A phenylalanine on one helix of the target sits between two rings of the starting antibody's heavy CDR-H3 loop. Beside it lies a set of strands, where that loop makes backbone hydrogen bonds and the light chain lays down hydrophobic side chains. The target is pyrroloquinoline quinone biosynthesis protein PqqD from candidate division MSBL1, and the binder is an antibody Fv. All structures and effects on binding described here are computed predictions, not laboratory measurements.

Target sequence: MELSKHAKVRMEKFGAVIFDTLKEDVFTTNEQGAEIVQLLQNGKSQREIIEELTNRYDENHDDIASDVNNFLDELAEKEILVGVE

Starting Fv: VH: QVQLLESGGKLVKPGGSLRLSCAASGFNLSDYGMIWIRQAPGKGLEWISYINHDGSIIIYADSLMGRFTISRDNAKNSLYLQMNSLRTEDTAVYYCARGGEESKFGPGYRDGYDHWGQGTLVTVSS VL: DIVMTQSPLSLPVTPGEPASISCRSSQSLQIFPDVSFLEWYLQKPGQSPQLLIYLASKRASGVPDRFSGSGSGTDFTLKISRVEAEDAGVYYCMQDLQFPLTFGGGTKVEIK

A model of the two together, with the target as the first chain:
């Protein structure tokens, strides 16, 4: 899975701004969403993202996994995240 | 039909308190960030507070911090503004407005504030 | 705080003529070359504000195509190609880049 080639990302203090240049839609995330987007830009898999966030926040793995899965599903629904597997 | 309906505006004396309500219908308030805006008679628009979809992020205009409290009850599909220590300069029509869809981390649309209530008048006078 | 300055303050217009309203911000509202966090609202007499334009140039749902927004960075314009009687009211720009959200002082459009 990877970000669409039409998705432009800018990191801000409050989170990330995502611009879909094809649909001309603009989305924002909070700081945690921006971390996930940055990990996606670095080529991390869903499992790797969950592992890194679990280690960073010392939180329940299942809660983090659920939150990450929901976020990735929203990005896929908006066609910002595309799968090539 | 997306609708927002403010209520609770009335005449109060300086130093008094008042709670405004904003009832939402036609959409789930829990999916949206909300703001309060006020407009003094004959004047322009002033943003006063923001609350995100679950109430975990709340921001106030600096001059109003400490006197006003924004809150939401998503089960009742309602937004509130508690106003304390009211001053004559707080006399205004108060509007609630809906922002774009939000979720725990995002992504949320940046579509502006597309629905406003009709407003409720607060008058602070001796 | 980002200061929003509108001009003119009052704009009398003959029906069928074009109208143009300027908005300037004290800081850039641009996030990408084609993305600026600026909105336009119309408050008709006796009504609450309504969204006309978001992201500087995108029309909100139901807004007639005679309304157009343009500009980027710090300078923005709202144009009405042919003013109609129902367009009377006060027009506000607002920046949605950062808190506190701030509005321009308003431009009153009057039909002569």

Numbering runs sequentially along each chain. Binder residues are marked heavy or light, and unmarked residues belong to the target. Each design is built on, and compared with, the best so far, called the template.

### Design 1: heavy 108 and 110

Tyrosine goes in place of heavy Gly108, and aspartate in place of heavy Arg110. The original backbones hydrogen-bond to Thr28 and Val26 respectively, and the arginine rests against both.

The design ranks worse. Both backbone bonds survive and the tyrosine touches Thr28, but the aspartate reaches only Val26. Losing the long, positive arginine may be the cost, though neither substitution is isolated.

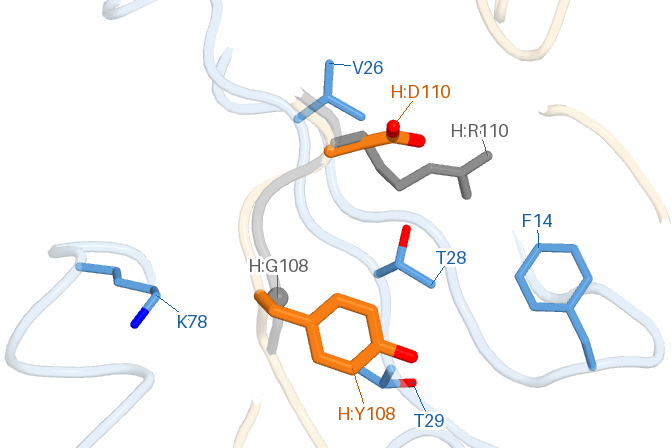
Tyrosine at heavy 108 and aspartate at heavy 110 near Val26 and Thr28, with old side chains gray, new ones orange and target residues blue. In every panel, a dashed line is a polar contact in that particular model; the text counts only contacts that most of the models share.

### Design 2: heavy 108

This design has lysine in place of heavy Gly108, which meets Thr28 through its backbone.

Predicted binding is stronger, and this becomes the template. The lysine keeps the backbone bond and adds a salt bridge to Glu74, a plausible source of the gain.

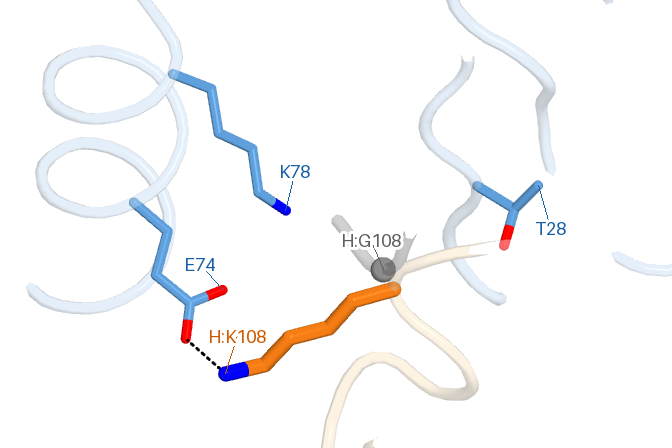
Lysine in place of heavy Gly108, with Thr28, Glu74 and Lys78.

### Design 3: heavy 105 and light 58

Arginine stands in place of heavy Phe105, and valine in place of light Lys58 in CDR-L2. The phenylalanine nestles among Gln32, Gly33, Ile36, Asp67 and Phe71, with backbone bonds to Thr29 and Asn30. The lysine hydrogen-bonds to the backbone of Glu24.

By the model, this design is far less likely to bind. The arginine touches only Asn70, the valine has no steady partner, and heavy Lys104 stops packing against Asp67. A charged group probably suits this pocket between helices poorly, although the light substitution may contribute.

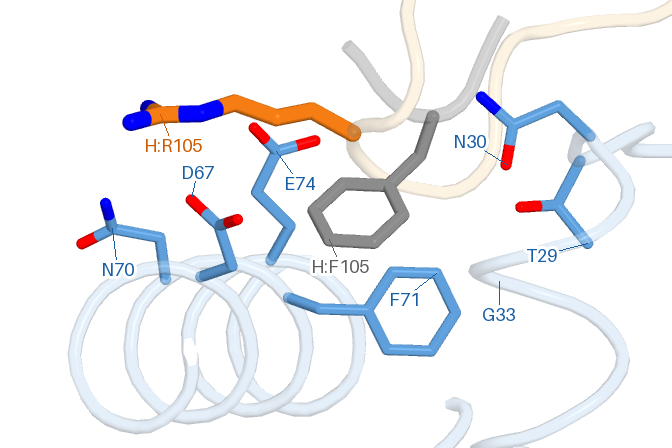
Arginine in place of heavy Phe105, with Asn30, Asp67, Asn70 and Phe71.

### Design 4: heavy 109 and light 35

Here alanine is in place of heavy Tyr109, which lies against Phe27 and Lys78. Leucine is in place of light Val35, a CDR-L1 residue touching Phe19 and Val26.

The pair is expected to hurt. The alanine makes only a backbone bond to Thr28, and the leucine keeps Val26 but loses Phe19. Reduced packing at either site could explain this.

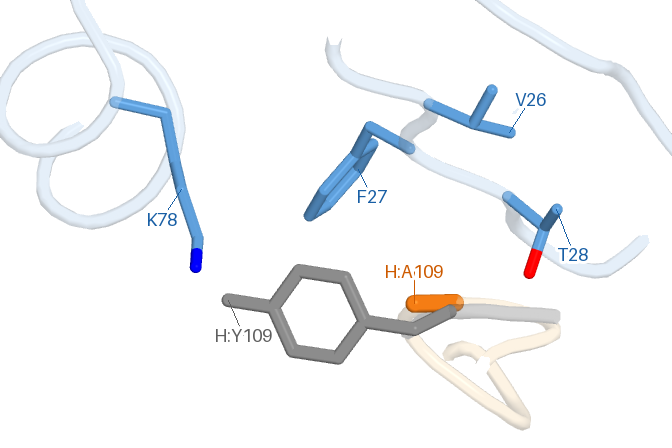
Alanine in place of heavy Tyr109, with Phe27, Thr28 and Lys78.

### Design 5: heavy 106 and light 97

Proline goes in place of heavy Gly106, and phenylalanine in place of light Leu97 in CDR-L3. The originals merely graze Asn30 and Phe14 respectively.

The design ranks far worse. The model cannot place it on the target with confidence, so contacts offer no explanation. Proline might forbid a loop shape that glycine allows.

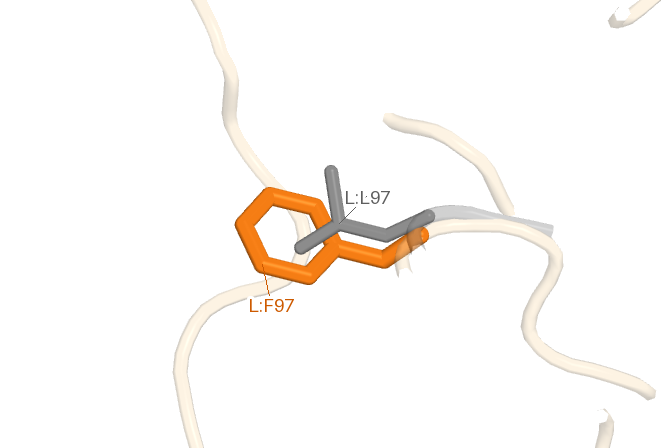
Phenylalanine in place of light Leu97, laid onto the template's pose, with no target residue near enough to draw.

### Design 6: heavy 110

The substitution is tyrosine in place of heavy Arg110, which in this template touches Phe14 and Thr28.

Predicted binding is weaker. The tyrosine instead packs against Val26 and bonds to its backbone. Heavy Tyr109 trades Lys78 for Asp25, and light Lys58 forms a salt bridge with Asp25. These gains apparently fail to replace the arginine's reach or charge.

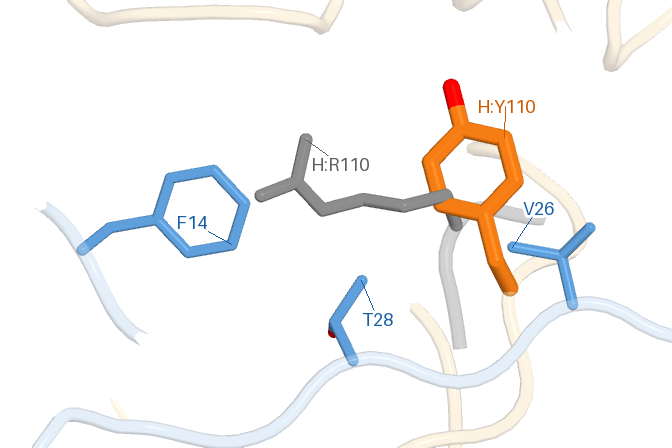
Tyrosine in place of heavy Arg110, with Phe14, Val26 and Thr28.

### Design 7: heavy 105

Glutamine sits in place of heavy Phe105, whose ring occupies the pocket by Gly33, Ile36 and Phe71.

This is expected to be a much weaker binder. The glutamine finds no lasting contact, the pose shifts, and light Lys58 loses its bond to Glu24. Since one substitution does all this, the ring probably anchors the Fv.

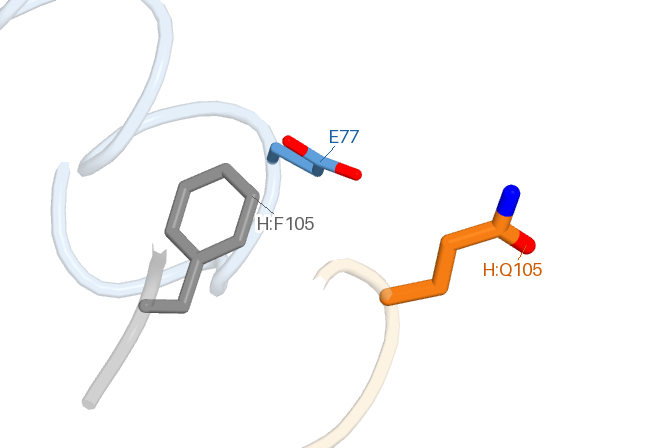
Glutamine in place of heavy Phe105, with Glu77 and the old binder laid onto the new pose.

### Design 8: heavy 107 and light 35

Serine goes in place of heavy Pro107, whose backbone bonds to Thr28 in this template. Tryptophan goes in place of light Val35, which touches Phe19 and Val26.

Predicted binding is far weaker. The serine touches Phe27 and hydrogen-bonds to Glu74, while the tryptophan meets Phe19 and Glu24 but not Val26. Contacts are also gained elsewhere, so they do not readily explain the drop.

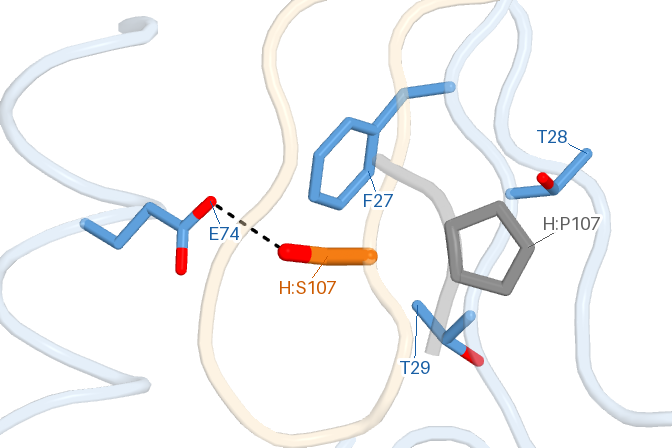
Serine in place of heavy Pro107, with Phe27, Thr28 and Glu74.

### Design 9: heavy 107 and 108

This design puts phenylalanine in place of heavy Pro107 and glycine in place of heavy Lys108. Both old backbones bond to Thr28, and the lysine pairs with Glu74.

It ranks better and becomes the template. The salt bridge goes, as does a backbone bond from heavy Lys104 to Asn30, but the new ring lies among Phe27, Phe71, Glu74, Leu75, Lys78 and Ile80. With glycine restored, heavy Phe107 is the only difference from the start, so it accounts for the gain over that design, probably by filling the hydrophobic groove between strand and helix.

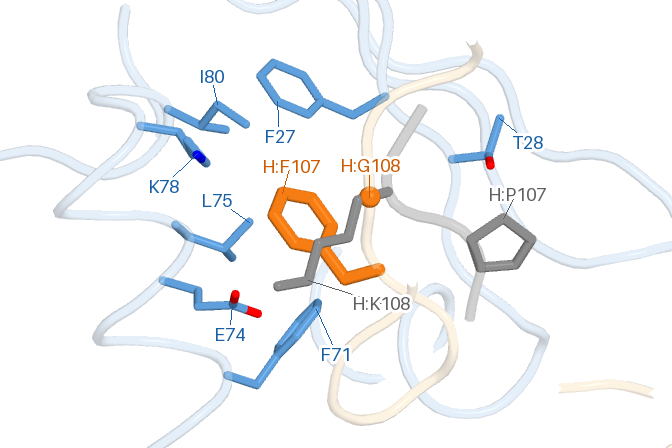
Phenylalanine at heavy 107 and glycine at heavy 108 near Phe27, Phe71 and Leu75, with the old binder laid onto the new pose.

### Design 10: heavy 109

Tryptophan stands in place of heavy Tyr109, which now touches Asp25, Phe27 and Lys78.

The substitution is expected to hurt badly. The tryptophan keeps those partners, but heavy Phe107 loses Lys78 and Ile80, and heavy Ser103 loses its hydrogen bond to Glu74. The larger ring seems to push its neighbours out of position.

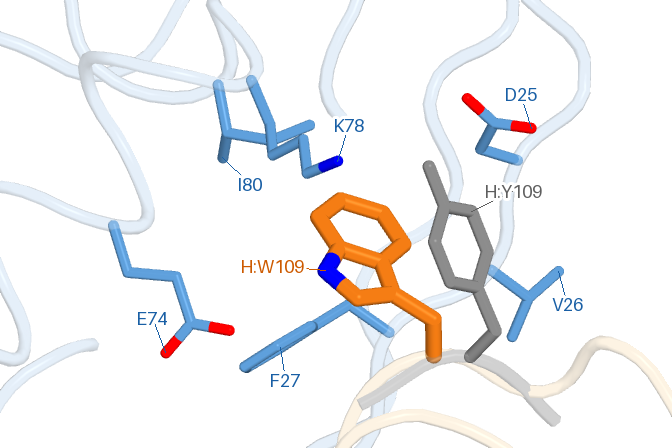
Tryptophan in place of heavy Tyr109, with Asp25, Phe27 and Lys78.

### Design 11: light 31 and 32

CDR-L1 takes phenylalanine in place of light Ile31 and tryptophan in place of light Phe32. The isoleucine touches Arg10, Glu12 and Val17, while its neighbour covers Lys8, Val9, Arg10, Val17 and Phe19.

The design ranks far worse. Light Phe31 keeps the same partners, but the tryptophan misses Val9 and light Phe37 loses Val17. This strand surface may have little room for added bulk.

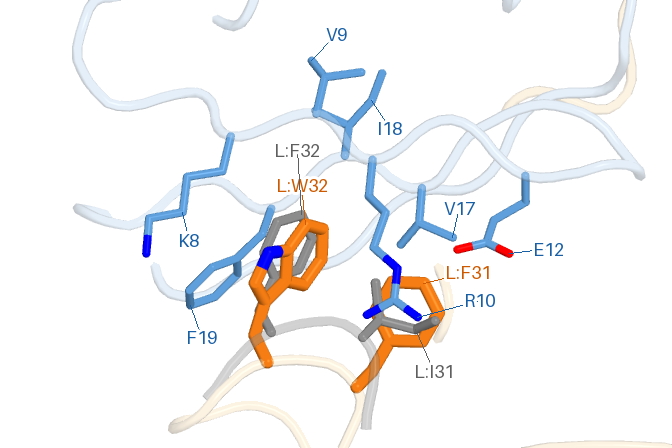
Phenylalanine at light 31 and tryptophan at light 32, with Val9, Arg10, Val17 and Phe19.

### Design 12: heavy 105

Isoleucine goes in place of heavy Phe105, which fills the pocket by Ile36 and Phe71 and bonds to the backbone of Asn30.

Binding is much less likely, by the model. The isoleucine rests against Asn70, Phe71 and Glu74 without that backbone bond, and heavy Lys104 loses its packing with Asp67. Hydrophobicity alone appears insufficient, and the pocket probably needs a flat ring.

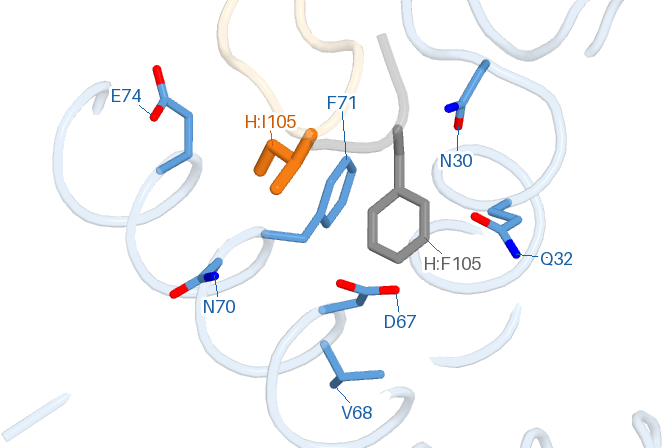
Isoleucine in place of heavy Phe105, with Asn30, Asn70, Phe71 and Glu74.

### Design 13: heavy 107 and light 37

Tyrosine is in place of heavy Phe107, which occupies the groove by Phe27 and Leu75. Serine is in place of light Phe37, which covers Val17 and Val26.

Predicted binding is much weaker. The tyrosine keeps no groove contacts and makes only a backbone bond to Thr28. The serine has no steady partner, and light Ile31 loses its packing. The groove may reject a hydroxyl, but removing the light ring could matter as much.

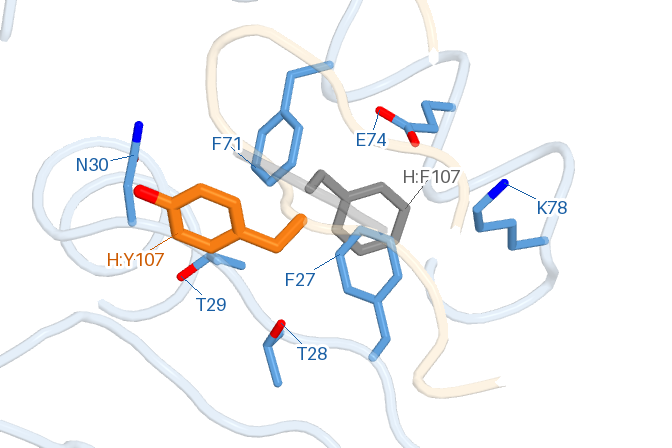
Tyrosine in place of heavy Phe107, with Phe27, Thr28 and Phe71.

### Design 14: heavy 107 and light 32

Leucine goes in place of heavy Phe107, in the same groove, and arginine in place of light Phe32, which spans Lys8 to Arg10, Val17 and Phe19.

This is expected to be a far weaker binder. The leucine keeps every groove contact except Ile80, whereas the arginine retains only Lys8 and Phe19. A positive charge near Lys8 and Arg10 is probably unwelcome, though the two effects cannot be separated.

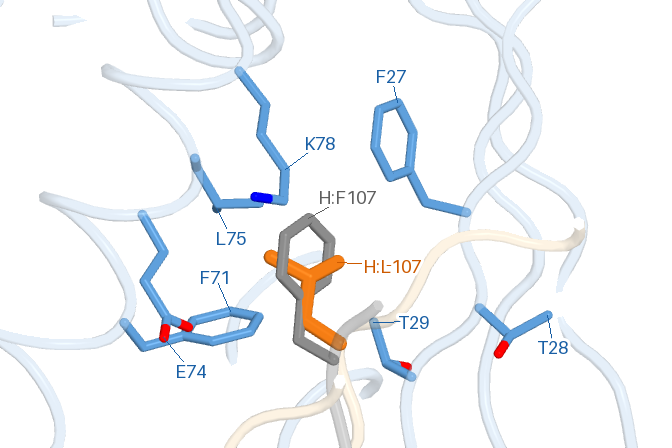
Leucine in place of heavy Phe107, with Phe27, Phe71 and Leu75.

### Design 15: heavy 33 and 109

Proline stands in place of heavy Gly33, a CDR-H1 residue with no steady target contact. Lysine stands in place of heavy Tyr109, which touches Asp25, Phe27 and Lys78.

The design is more likely to bind, by the model, and both substitutions enter the template. The lysine lies along Phe27 and forms a salt bridge with Asp25, and heavy Phe107 gains Thr29. Charge pairing is a plausible cause, but the proline, still clear of the target, might help by stiffening its loop.

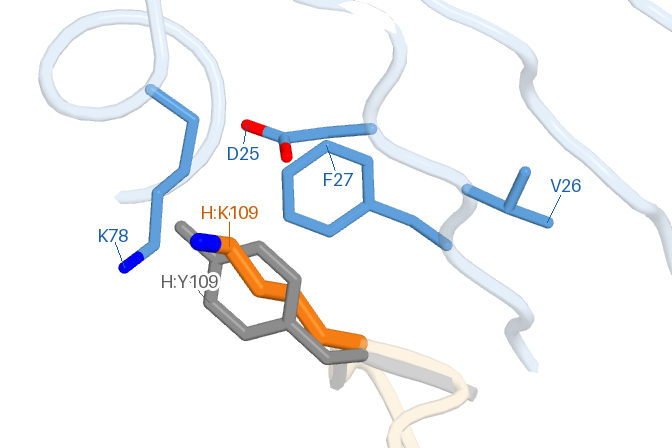
Lysine in place of heavy Tyr109, with Asp25, Phe27 and Lys78.

### Design 16: light 31 and 98

Valine goes in place of light Ile31, which touches Arg10 and Val17. Glutamate goes in place of light Gln98, a CDR-L3 residue without a steady partner.

Predicted binding is about the same, and the template stays. The valine keeps the isoleucine's contacts, the glutamate makes none, and light Phe37 gains Thr28. The interface seems too little altered to matter.

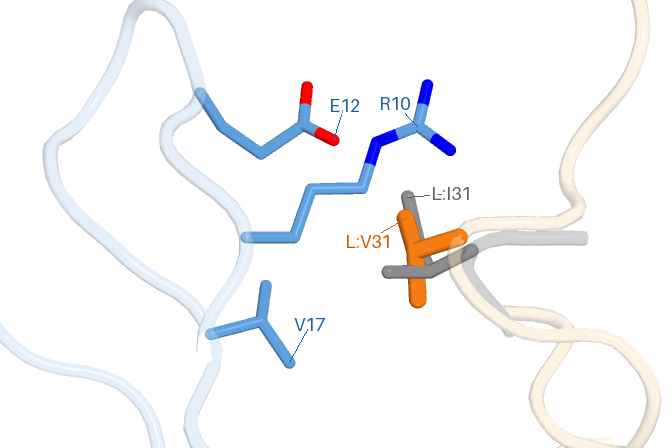
Valine in place of light Ile31, with Arg10, Glu12 and Val17.

### What the target wants

The best overall is design 15, which ranks far better than the start and has a confidently predicted interface. It carries heavy Pro33, heavy Phe107 and heavy Lys109.

Final Fv: VH: QVQLLESGGKLVKPGGSLRLSCAASGFNLSDYPMIWIRQAPGKGLEWISYINHDGSIIIYADSLMGRFTISRDNAKNSLYLQMNSLRTEDTAVYYCARGGEESKFGFGKRDGYDHWGQGTLVTVSS VL: DIVMTQSPLSLPVTPGEPASISCRSSQSLQIFPDVSFLEWYLQKPGQSPQLLIYLASKRASGVPDRFSGSGSGTDFTLKISRVEAEDAGVYYCMQDLQFPLTFGGGTKVEIK

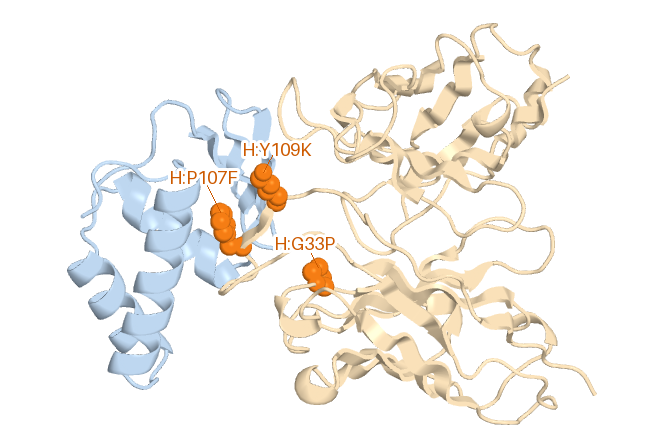
The final complex, with the target pale blue, the binder pale orange and side chains that differ from the start as orange spheres.

The predictions favor two phenylalanines flanking the target's Phe71: heavy 105 in the pocket between helices, and heavy 107 in the groove by Phe27 and Leu75. The loop then follows the target's strand, with backbone bonds from heavy Gly108 to Thr28 and from heavy Arg110 to Val26. Long, positive side chains suit heavy 109 and 110, although the lysine at heavy 109 appears only together with heavy Pro33.

Around this core, the favored design meets acidic Asp67, Asp25 and Glu24 with heavy Lys104, heavy Lys109 and light Lys58. It covers Val17, Phe19 and Val26 with isoleucine or valine at light 31, valine at light 35, and phenylalanines at light 32 and 37.

The predictions argue most clearly against losing the ring at heavy 105, and against tryptophan at heavy 109 or tyrosine at heavy 110. Paired substitutions also caution against polar groups at heavy 107, proline at heavy 106, and added bulk or polarity in the light chain's hydrophobic patch.